Biochemist: A phenylalanine in a loop near the C terminus marks this site on the target, a lipid-binding hydrolase from Marinilabiliales.

The target sequence is: MKLKYIILLVFSMGLFASCDPNDTMDTPKTEFTGPGQFLQGEWFVTYTDANTGAVKATHSKISTFNTASNDKNMMWVDDDKNYWGLKSVVNCDPETNTFSGEDVDELYFGIKVNIKNGKVLPGAGTTAAGNVTDSIYMEIDYFDVKSDGTIQETNRIAAGVRRTGFLEDE

The starting minibinder is: SRKMLPMVIDRQMAIKANREIELRIIRRDGRLFLRVDVDGDEDEVPFRRYEEGDRTLYSARKGDIFVVLVQNDDGSFSVEELTV

Predicted structure:
């Protein structure tokens, strides 16, 4: 009984020619190809105060990824709450690897933010372990609403490198 | 051969019927997985590899969510089909 089901399942998968269990090719250099392939991924960044240069956080993971519409000129920027909570849609240009958003909604806390002068430079980053990868840069303005209803503006630079996935870079 | 950690190679988010549906395609130990998060309720299913003519494809299904990837000649992936 079970052997018949196992054989039938394997045979059904084989009808799609050479079906093989989830076995990807070894370590491709580019994980996805398409519009925005350099803009999207996981990154480790350092946050600095945009006015003073003071370091506020290091090795903080962020993500950039597609919207549900799969619009090549829009993407999510998401700090995964590893910092102050930023999850916003920005405009992006896959031809120049740039991105920005002025006075955009932020979904974790419902504030407004700017994301300015966003860019990815392929091959321009180096991890602390010496691995070459891509670099990312952006300026973030947070417009927090205080308990008395007034707006507190905070300005940060987030800059860093693409996550390589190598253990020494984590 | 260097130790590689699990990597999210693609991520998308949709809002459908007031629910947040997030999809992650994860490469882990040389295999692909589809992670589905619906309003924080997370589950994960493996992709299955198959051939169609001269193309290598990977598919994963969780309920009504269905993803098909095509593997390009350089080993990278493109989305062939995505249903949420």
């Amino acid at each position: 009984m079970k052997l018949k089901y196992i054989i039938l399942l394997v045979f059904s998968m084989g009808l799609f020619a050479s079906c093989d269990p989830n076995d990807t090719m070894d370590t491709p250099k580019t994980e996805f190809t398409g519009p925005g392939q350099f803009l999207q991924g996981e990154w480790f960044v350092t946050y600095t105060d945009a006015n003073t240069g003071a370091v506020k956080a290091t090795h903080s993971k962020i993500s950039t990824f597609n919207t549900a519409s799969n619009d090549k000129n829009m993407m999510w920027v998401d700090d995964d709450k590893n910092y102050w909570g930023l999850k916003s849609v920005v405009n992006c240009d896959p031809e120049t690897n740039t991105f920005s958003g002025e006075d955009v909604d932020e979904l974790y806390f419902g504030i407004k933010v700017n994301i300015k002068n966003g860019k990815v430079l392929p091959g321009a980053g180096t991890t602390a372990a010496g691995n070459v990868t891509d670099s990312i840069y952006m300026e973030i303005d947070y417009f927090d609403v205080k308990s008395d209803g007034t707006i507190q503006e905070t300005n940060r630079i987030a800059a860093g490198v693409r996550r390589t996935g190598f253990l020494e870079d984590e | 051969s260097r130790k590689m950690l699990p990597m999210v190679i693609d991520r998308q988010m949709a809002i459908k019927a007031n629910r947040e549906i997030e999809l992650r395609i994860i490469r882990r130990d040389g295999r692909l997985f589809l992670r589905v998060d619906v309003d924080g309720d997370e589950d994960e299913v493996p992709f299955r590899r198959y051939e169609e003519g001269d193309r290598t494809l990977y598919s994963a299904r969780k309920g009504d969510i269905f993803v098909v990837l095509v593997q390009n000649d350089d080993g990278s992936f493109s989305v062939e089909e995505l249903t949420v």

How do they meet?

Structural biologist: The binder's N-terminal loop lies against that residue, target Phe166, and its first strand pairs with the target backbone at Asn66 and Ala68. All structures and binding outcomes here are computed, not measured.

Biochemist: What does the binder mutant Arg11Gln/Arg49Lys/Tyr58His do?

Structural biologist: Predicted affinity falls sharply, and no reliable pose emerges. Arg11, on strand 1, forms salt bridges with target Asp78 and Asp80, which glutamine cannot make. Tyr58, on strand 6, hydrogen-bonds to target Asp23, while Arg49 is peripheral. No single mutation can be blamed.

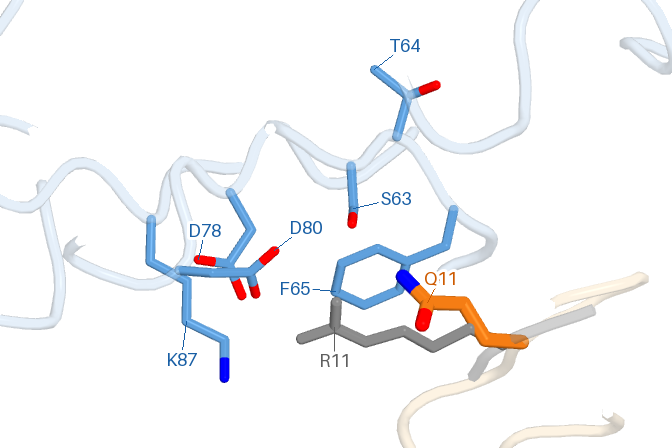
Arg11Gln overlaid on the earlier pose near target Asp78 and Asp80, with the old side chain gray, the new orange and the target blue. Dashes in these pictures mark polar contacts in a single prediction; the description keeps to bonds found in a majority of the models.

Biochemist: And Phe47Lys, in a loop?

Structural biologist: Predicted affinity rises, making this the current lead. Phenylalanine offers only a backbone hydrogen bond to target Asn22. In a shifted pose, lysine forms a salt bridge with target Asp23 and rests against Thr24 and Met25. Positive charge plausibly suits this acidic loop.

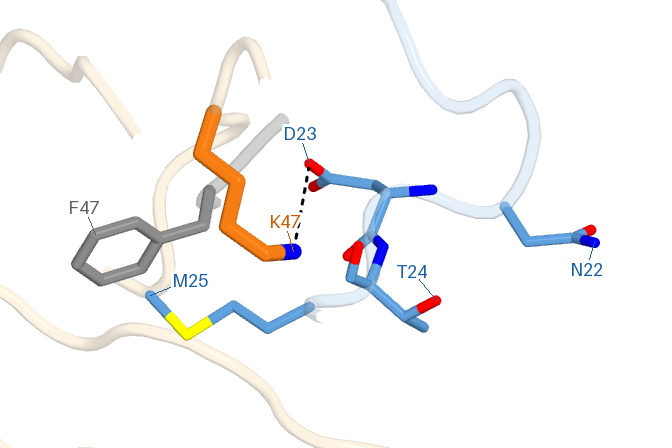
Phe47Lys beside target Asn22, Asp23, Thr24 and Met25.

Biochemist: What about Met4Arg/Asp10Gln/Gln12Trp?

Structural biologist: This mutant is more likely to bind, by the model, and becomes the current lead. On strand 1, Trp12 keeps glutamine's contacts with target Asn66 and Ala68 and adds Thr67 and Asn70, while Gln10 reaches target Thr33. Arg4 adds a salt bridge to target Glu31. Their individual shares are unresolved.

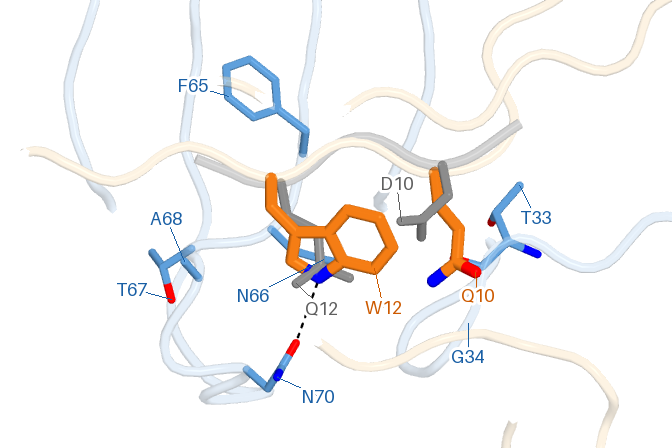
Gln12Trp and Asp10Gln near target Thr33, Asn66, Thr67 and Asn70.

Biochemist: How does Trp12Phe/Met13Glu/Lys47Ile/Tyr58Ala fare?

Structural biologist: Modelled affinity drops steeply. Phe12 retains only target Asn66, Ile47 loses the salt bridge to target Asp23, and Ala58 loses tyrosine's hydrogen bond, now to target Asp26. Glu13 pairs with target Lys87 but, unlike methionine, brings negative charge beside Asp78.

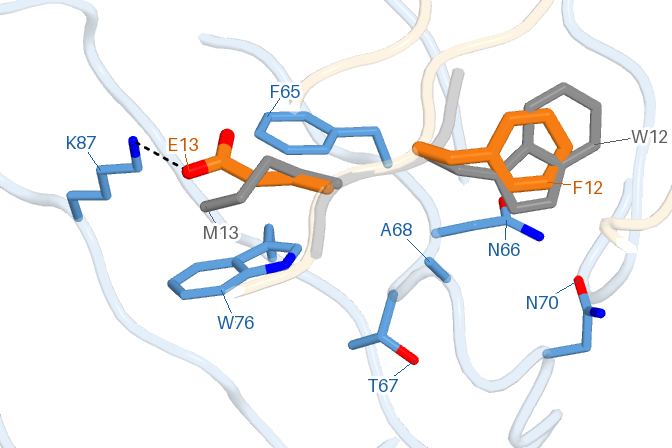
Met13Glu and Trp12Phe near target Asn66, Trp76 and Lys87.

Biochemist: And Tyr58Phe alone?

Structural biologist: Binding becomes far less likely, by the model. Tyrosine lies against target Met25 and bonds to the Asp26 backbone; phenylalanine meets target Phe32 in a different pose. Only the hydroxyl is removed, so it probably helps hold the binder in place.

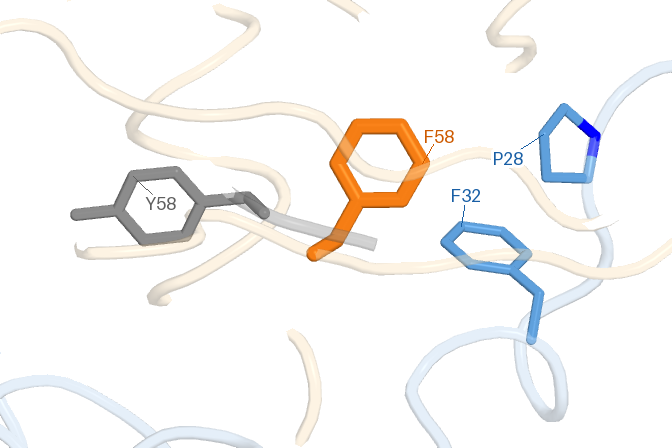
Tyr58Phe near target Pro28 and Phe32, with the old binder overlaid on the new pose.

Biochemist: What does Gln10Gly do?

Structural biologist: Predicted affinity holds level, and the current lead stays. Glycine gives up glutamine's contact with target Thr33, suggesting that it contributes little.

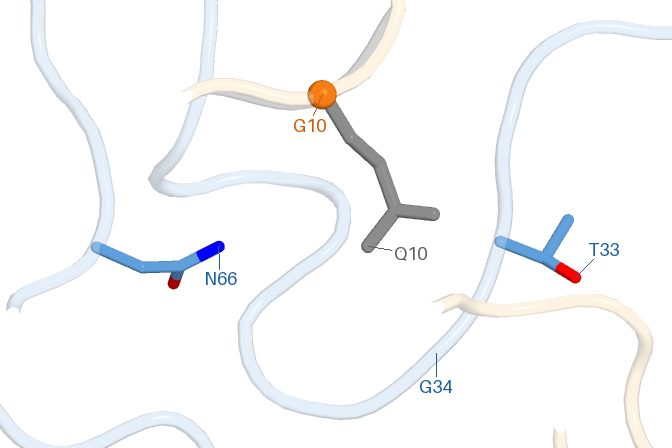
Gln10Gly near target Thr33, Gly34 and Asn66.

Biochemist: And Pro46Arg/Arg49His/Tyr58Asn?

Structural biologist: There is a large fall in predicted affinity, with no dependable pose. Pro46 only grazes the target, but Arg49, on strand 5, forms a salt bridge with target Asp26 in the current lead. Histidine probably weakens that pairing, and asparagine lacks tyrosine's reach and ring.

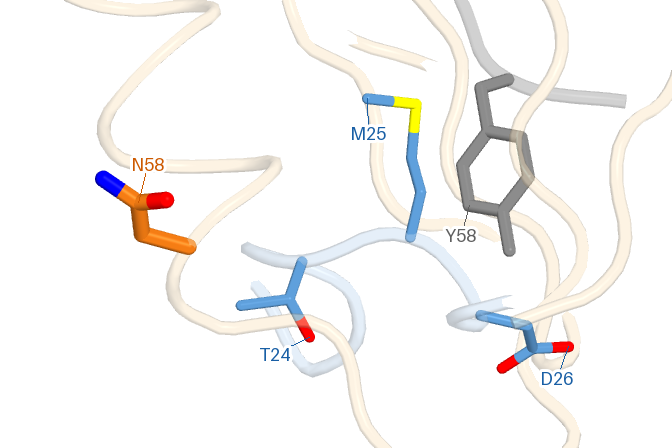
Tyr58Asn overlaid on the earlier pose near target Thr24, Met25 and Asp26.

Biochemist: What about Gly30Gln, in a loop?

Structural biologist: The model finds binding about as likely, so glycine stays. Its backbone hydrogen bond to target Thr27 appears dispensable, since glutamine makes no lasting contact.

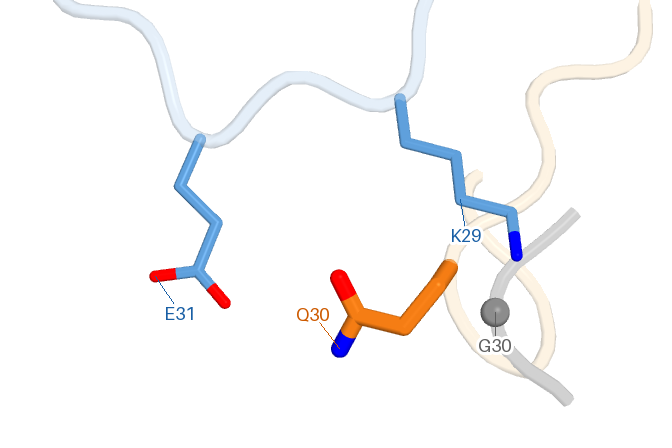
Gly30Gln near target Lys29 and Glu31.

Biochemist: How does Tyr58Lys fare?

Structural biologist: Expected affinity plunges, and the model cannot place the binder reliably. Although target Asp26 is nearby, a flexible positive side chain apparently cannot replace a ring against Met25 with a well-positioned hydroxyl.

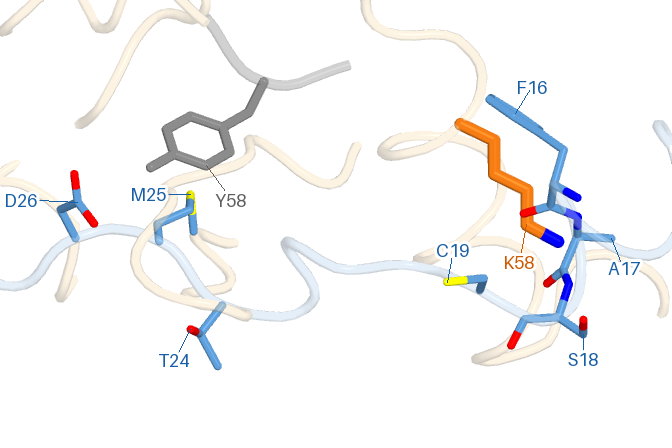
Tyr58Lys overlaid on the earlier pose near target Thr24, Met25 and Asp26.

Biochemist: And Gln10Asn/Glu52Asp/Phe77Tyr/Ser78Arg?

Structural biologist: Predicted affinity rises, and all four enter the current lead. Tyr77, on strand 8, keeps the ring against target Met25 and adds a hydrogen bond to the Asp26 backbone. Asn10 trades packing for a hydrogen bond to the backbone of target Thr33. Positions 52 and 78 make little or no contact, so the new bonds are a plausible cause, though neither is isolated.

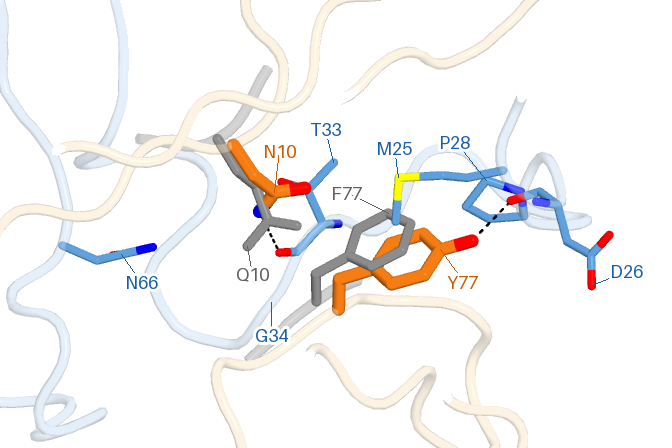
Gln10Asn and Phe77Tyr near target Met25, Asp26 and Thr33.

Biochemist: What does Leu5Ile/Arg27Ser/Thr56Ile do?

Structural biologist: It is much less likely to bind, by the model. Ser27, on strand 2, loses arginine's salt bridge to target Glu31. Ile5 keeps the backbone bond to target Gly165, and position 56 loses only a glancing contact. The pose shifts, drawing binder Trp12 off target Thr67 and Ala68, which may add to the cost.

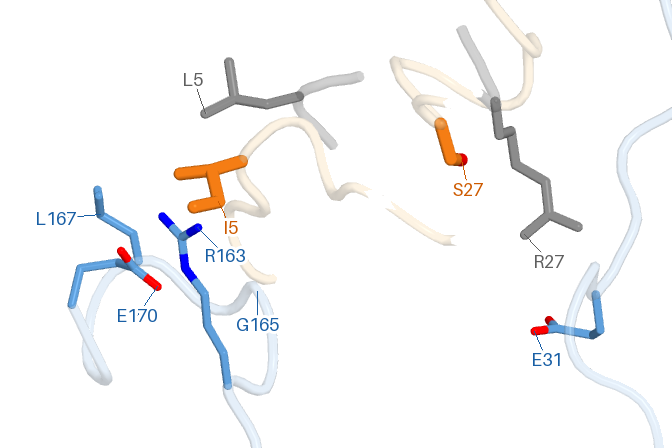
Leu5Ile and Arg27Ser near target Glu31, Gly165 and Glu170.

Biochemist: And Leu5Phe/Ile9Val/Leu82Ala?

Structural biologist: Computed affinity falls. Phe5 adds packing against target Gly165 and Leu167, Val9 stays marginal, and Ala82 meets target Ile7. However, the pose shifts and binder Lys47 loses its salt bridge to target Asp23, perhaps outweighing those gains.

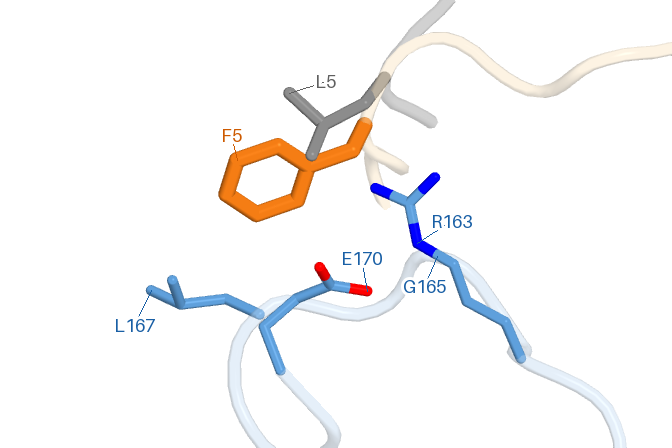
Leu5Phe near target Gly165, Leu167 and Glu170.

Biochemist: What about Ile15Met/Ile25Trp/Arg27Lys?

Structural biologist: The model makes binding less likely. Lys27 preserves the salt bridge to target Glu31, and position 15 has little contact to lose. On strand 2, Trp25 loses isoleucine's contact with target Met25, and binder Lys47 and Tyr58 also leave that methionine as the pose shifts. Tryptophan may be too bulky here.

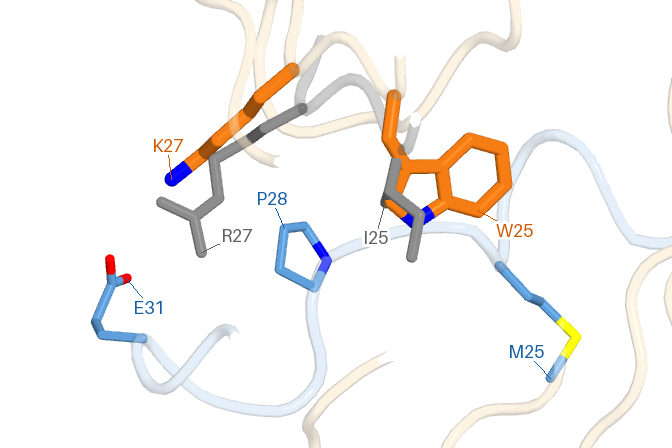
Arg27Lys and Ile25Trp near target Met25, Pro28 and Glu31.

Biochemist: How does Ile25Val/Leu32His/Val79Ala fare?

Structural biologist: Predicted affinity declines, and local contacts do not explain why. Val25 still touches target Met25, while His32 and Ala79 keep their backbone bonds to target Met25 and Asn70. Losses elsewhere may matter: binder Trp12 leaves target Thr67 and Ala68, and binder Arg27 loses its salt bridge.

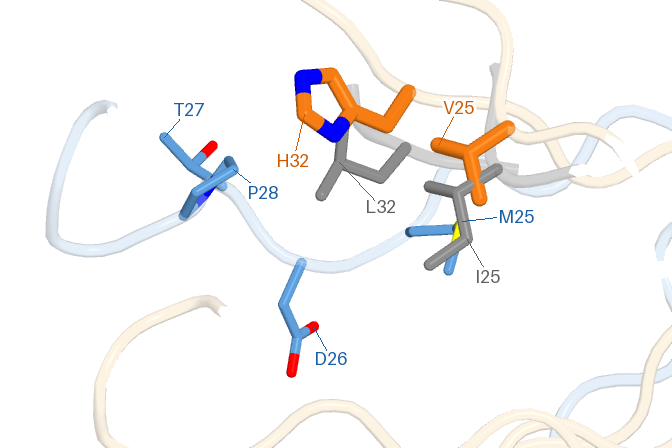
Leu32His and Ile25Val near target Met25 and Pro28.

Biochemist: And Met7Leu, on strand 1?

Structural biologist: Modelled affinity falls. Both side chains lie along target Arg163, Thr164 and Gly165, so the contacts offer no explanation. Unbranched methionine may simply fit better.

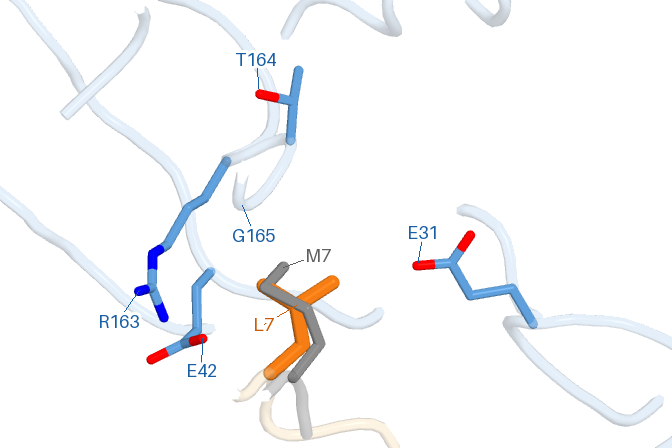
Met7Leu beside target Arg163, Thr164 and Gly165.

Biochemist: What does Arg61Phe do, on strand 6?

Structural biologist: Predicted affinity is essentially unchanged, and arginine stays. It has no stable target contact, whereas phenylalanine reaches target Leu8 and Phe11, but that hydrophobic packing brings no evident benefit.

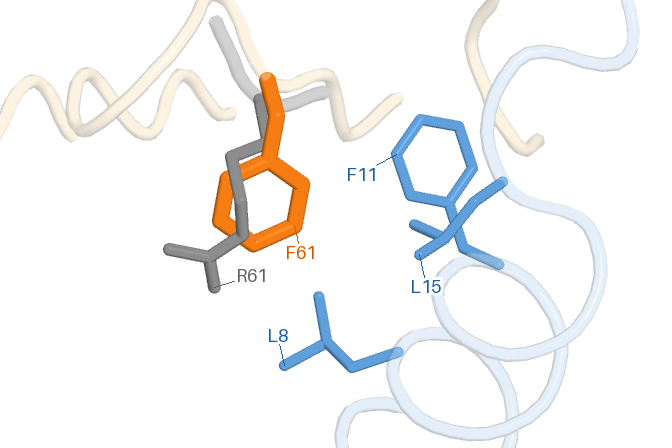
Arg61Phe near target Leu8, Phe11 and Leu15.

Biochemist: And the reversion Arg4Met?

Structural biologist: Binding is about equally likely, by the model, so the current lead stands. Either side chain rests against target Gly165 and Phe166, suggesting that this loop position does not need a charge.

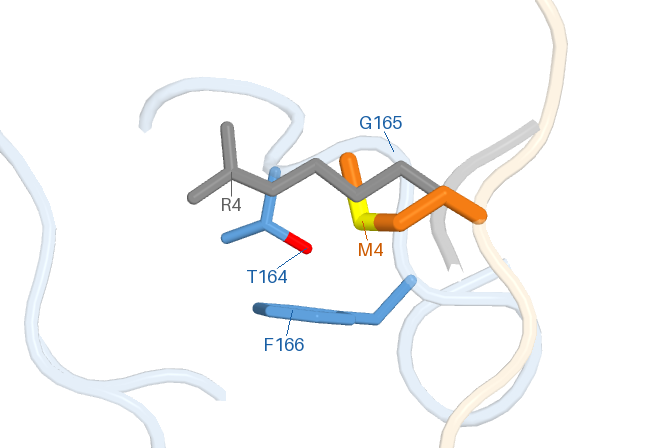
Arg4Met beside target Thr164, Gly165 and Phe166.

Biochemist: Which design comes out best overall?

Structural biologist: The one carrying Met4Arg/Asp10Asn/Gln12Trp/Phe47Lys/Glu52Asp/Phe77Tyr/Ser78Arg. Its predicted affinity is far above the starting design's, and its interface is modelled with confidence.

Its sequence is: SRKRLPMVINRWMAIKANREIELRIIRRDGRLFLRVDVDGDEDEVPKRRYEDGDRTLYSARKGDIFVVLVQNDDGSYRVEELTV

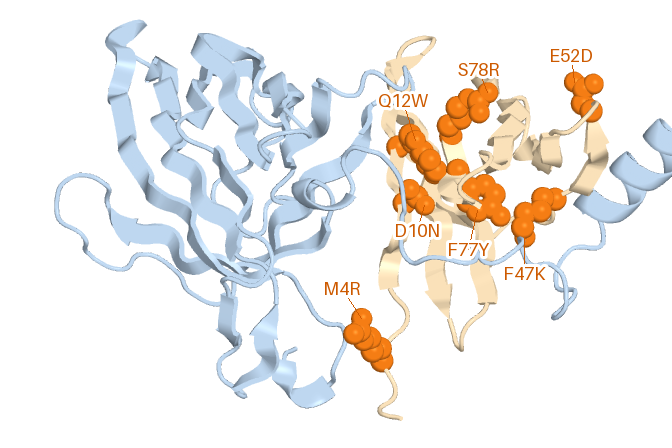
The final complex, with the target pale blue, the binder pale orange and side chains that differ from the start as orange spheres.

Biochemist: So what does this target want from a binder?

Structural biologist: The predictions favor a close grip on the target's acidic loop around Met25. Binder Tyr58 is the clearest requirement, since every mutant replacing it fares far worse. Binder Ile25 and Tyr77 join it around that methionine, and both tyrosines hydrogen-bond to the backbone of target Asp26. Positive side chains at binder positions 47, 49 and 27 face target Asp23, Asp26 and Glu31, though only Lys47 has support from a single mutation.

Along the binder's first strand, the favored pattern is methionine at 7, arginine at 11 facing target Asp78, a broad aromatic at 12 and an uncharged methionine at 13, with the last three inferred from combined mutations. Binder positions 4, 10, 30 and 61 tolerate the changes tried. The predictions argue against removing the Tyr58 hydroxyl or putting leucine at 7 and, more tentatively, against crowding position 25, removing those positive charges or adding an acid beside target Asp78.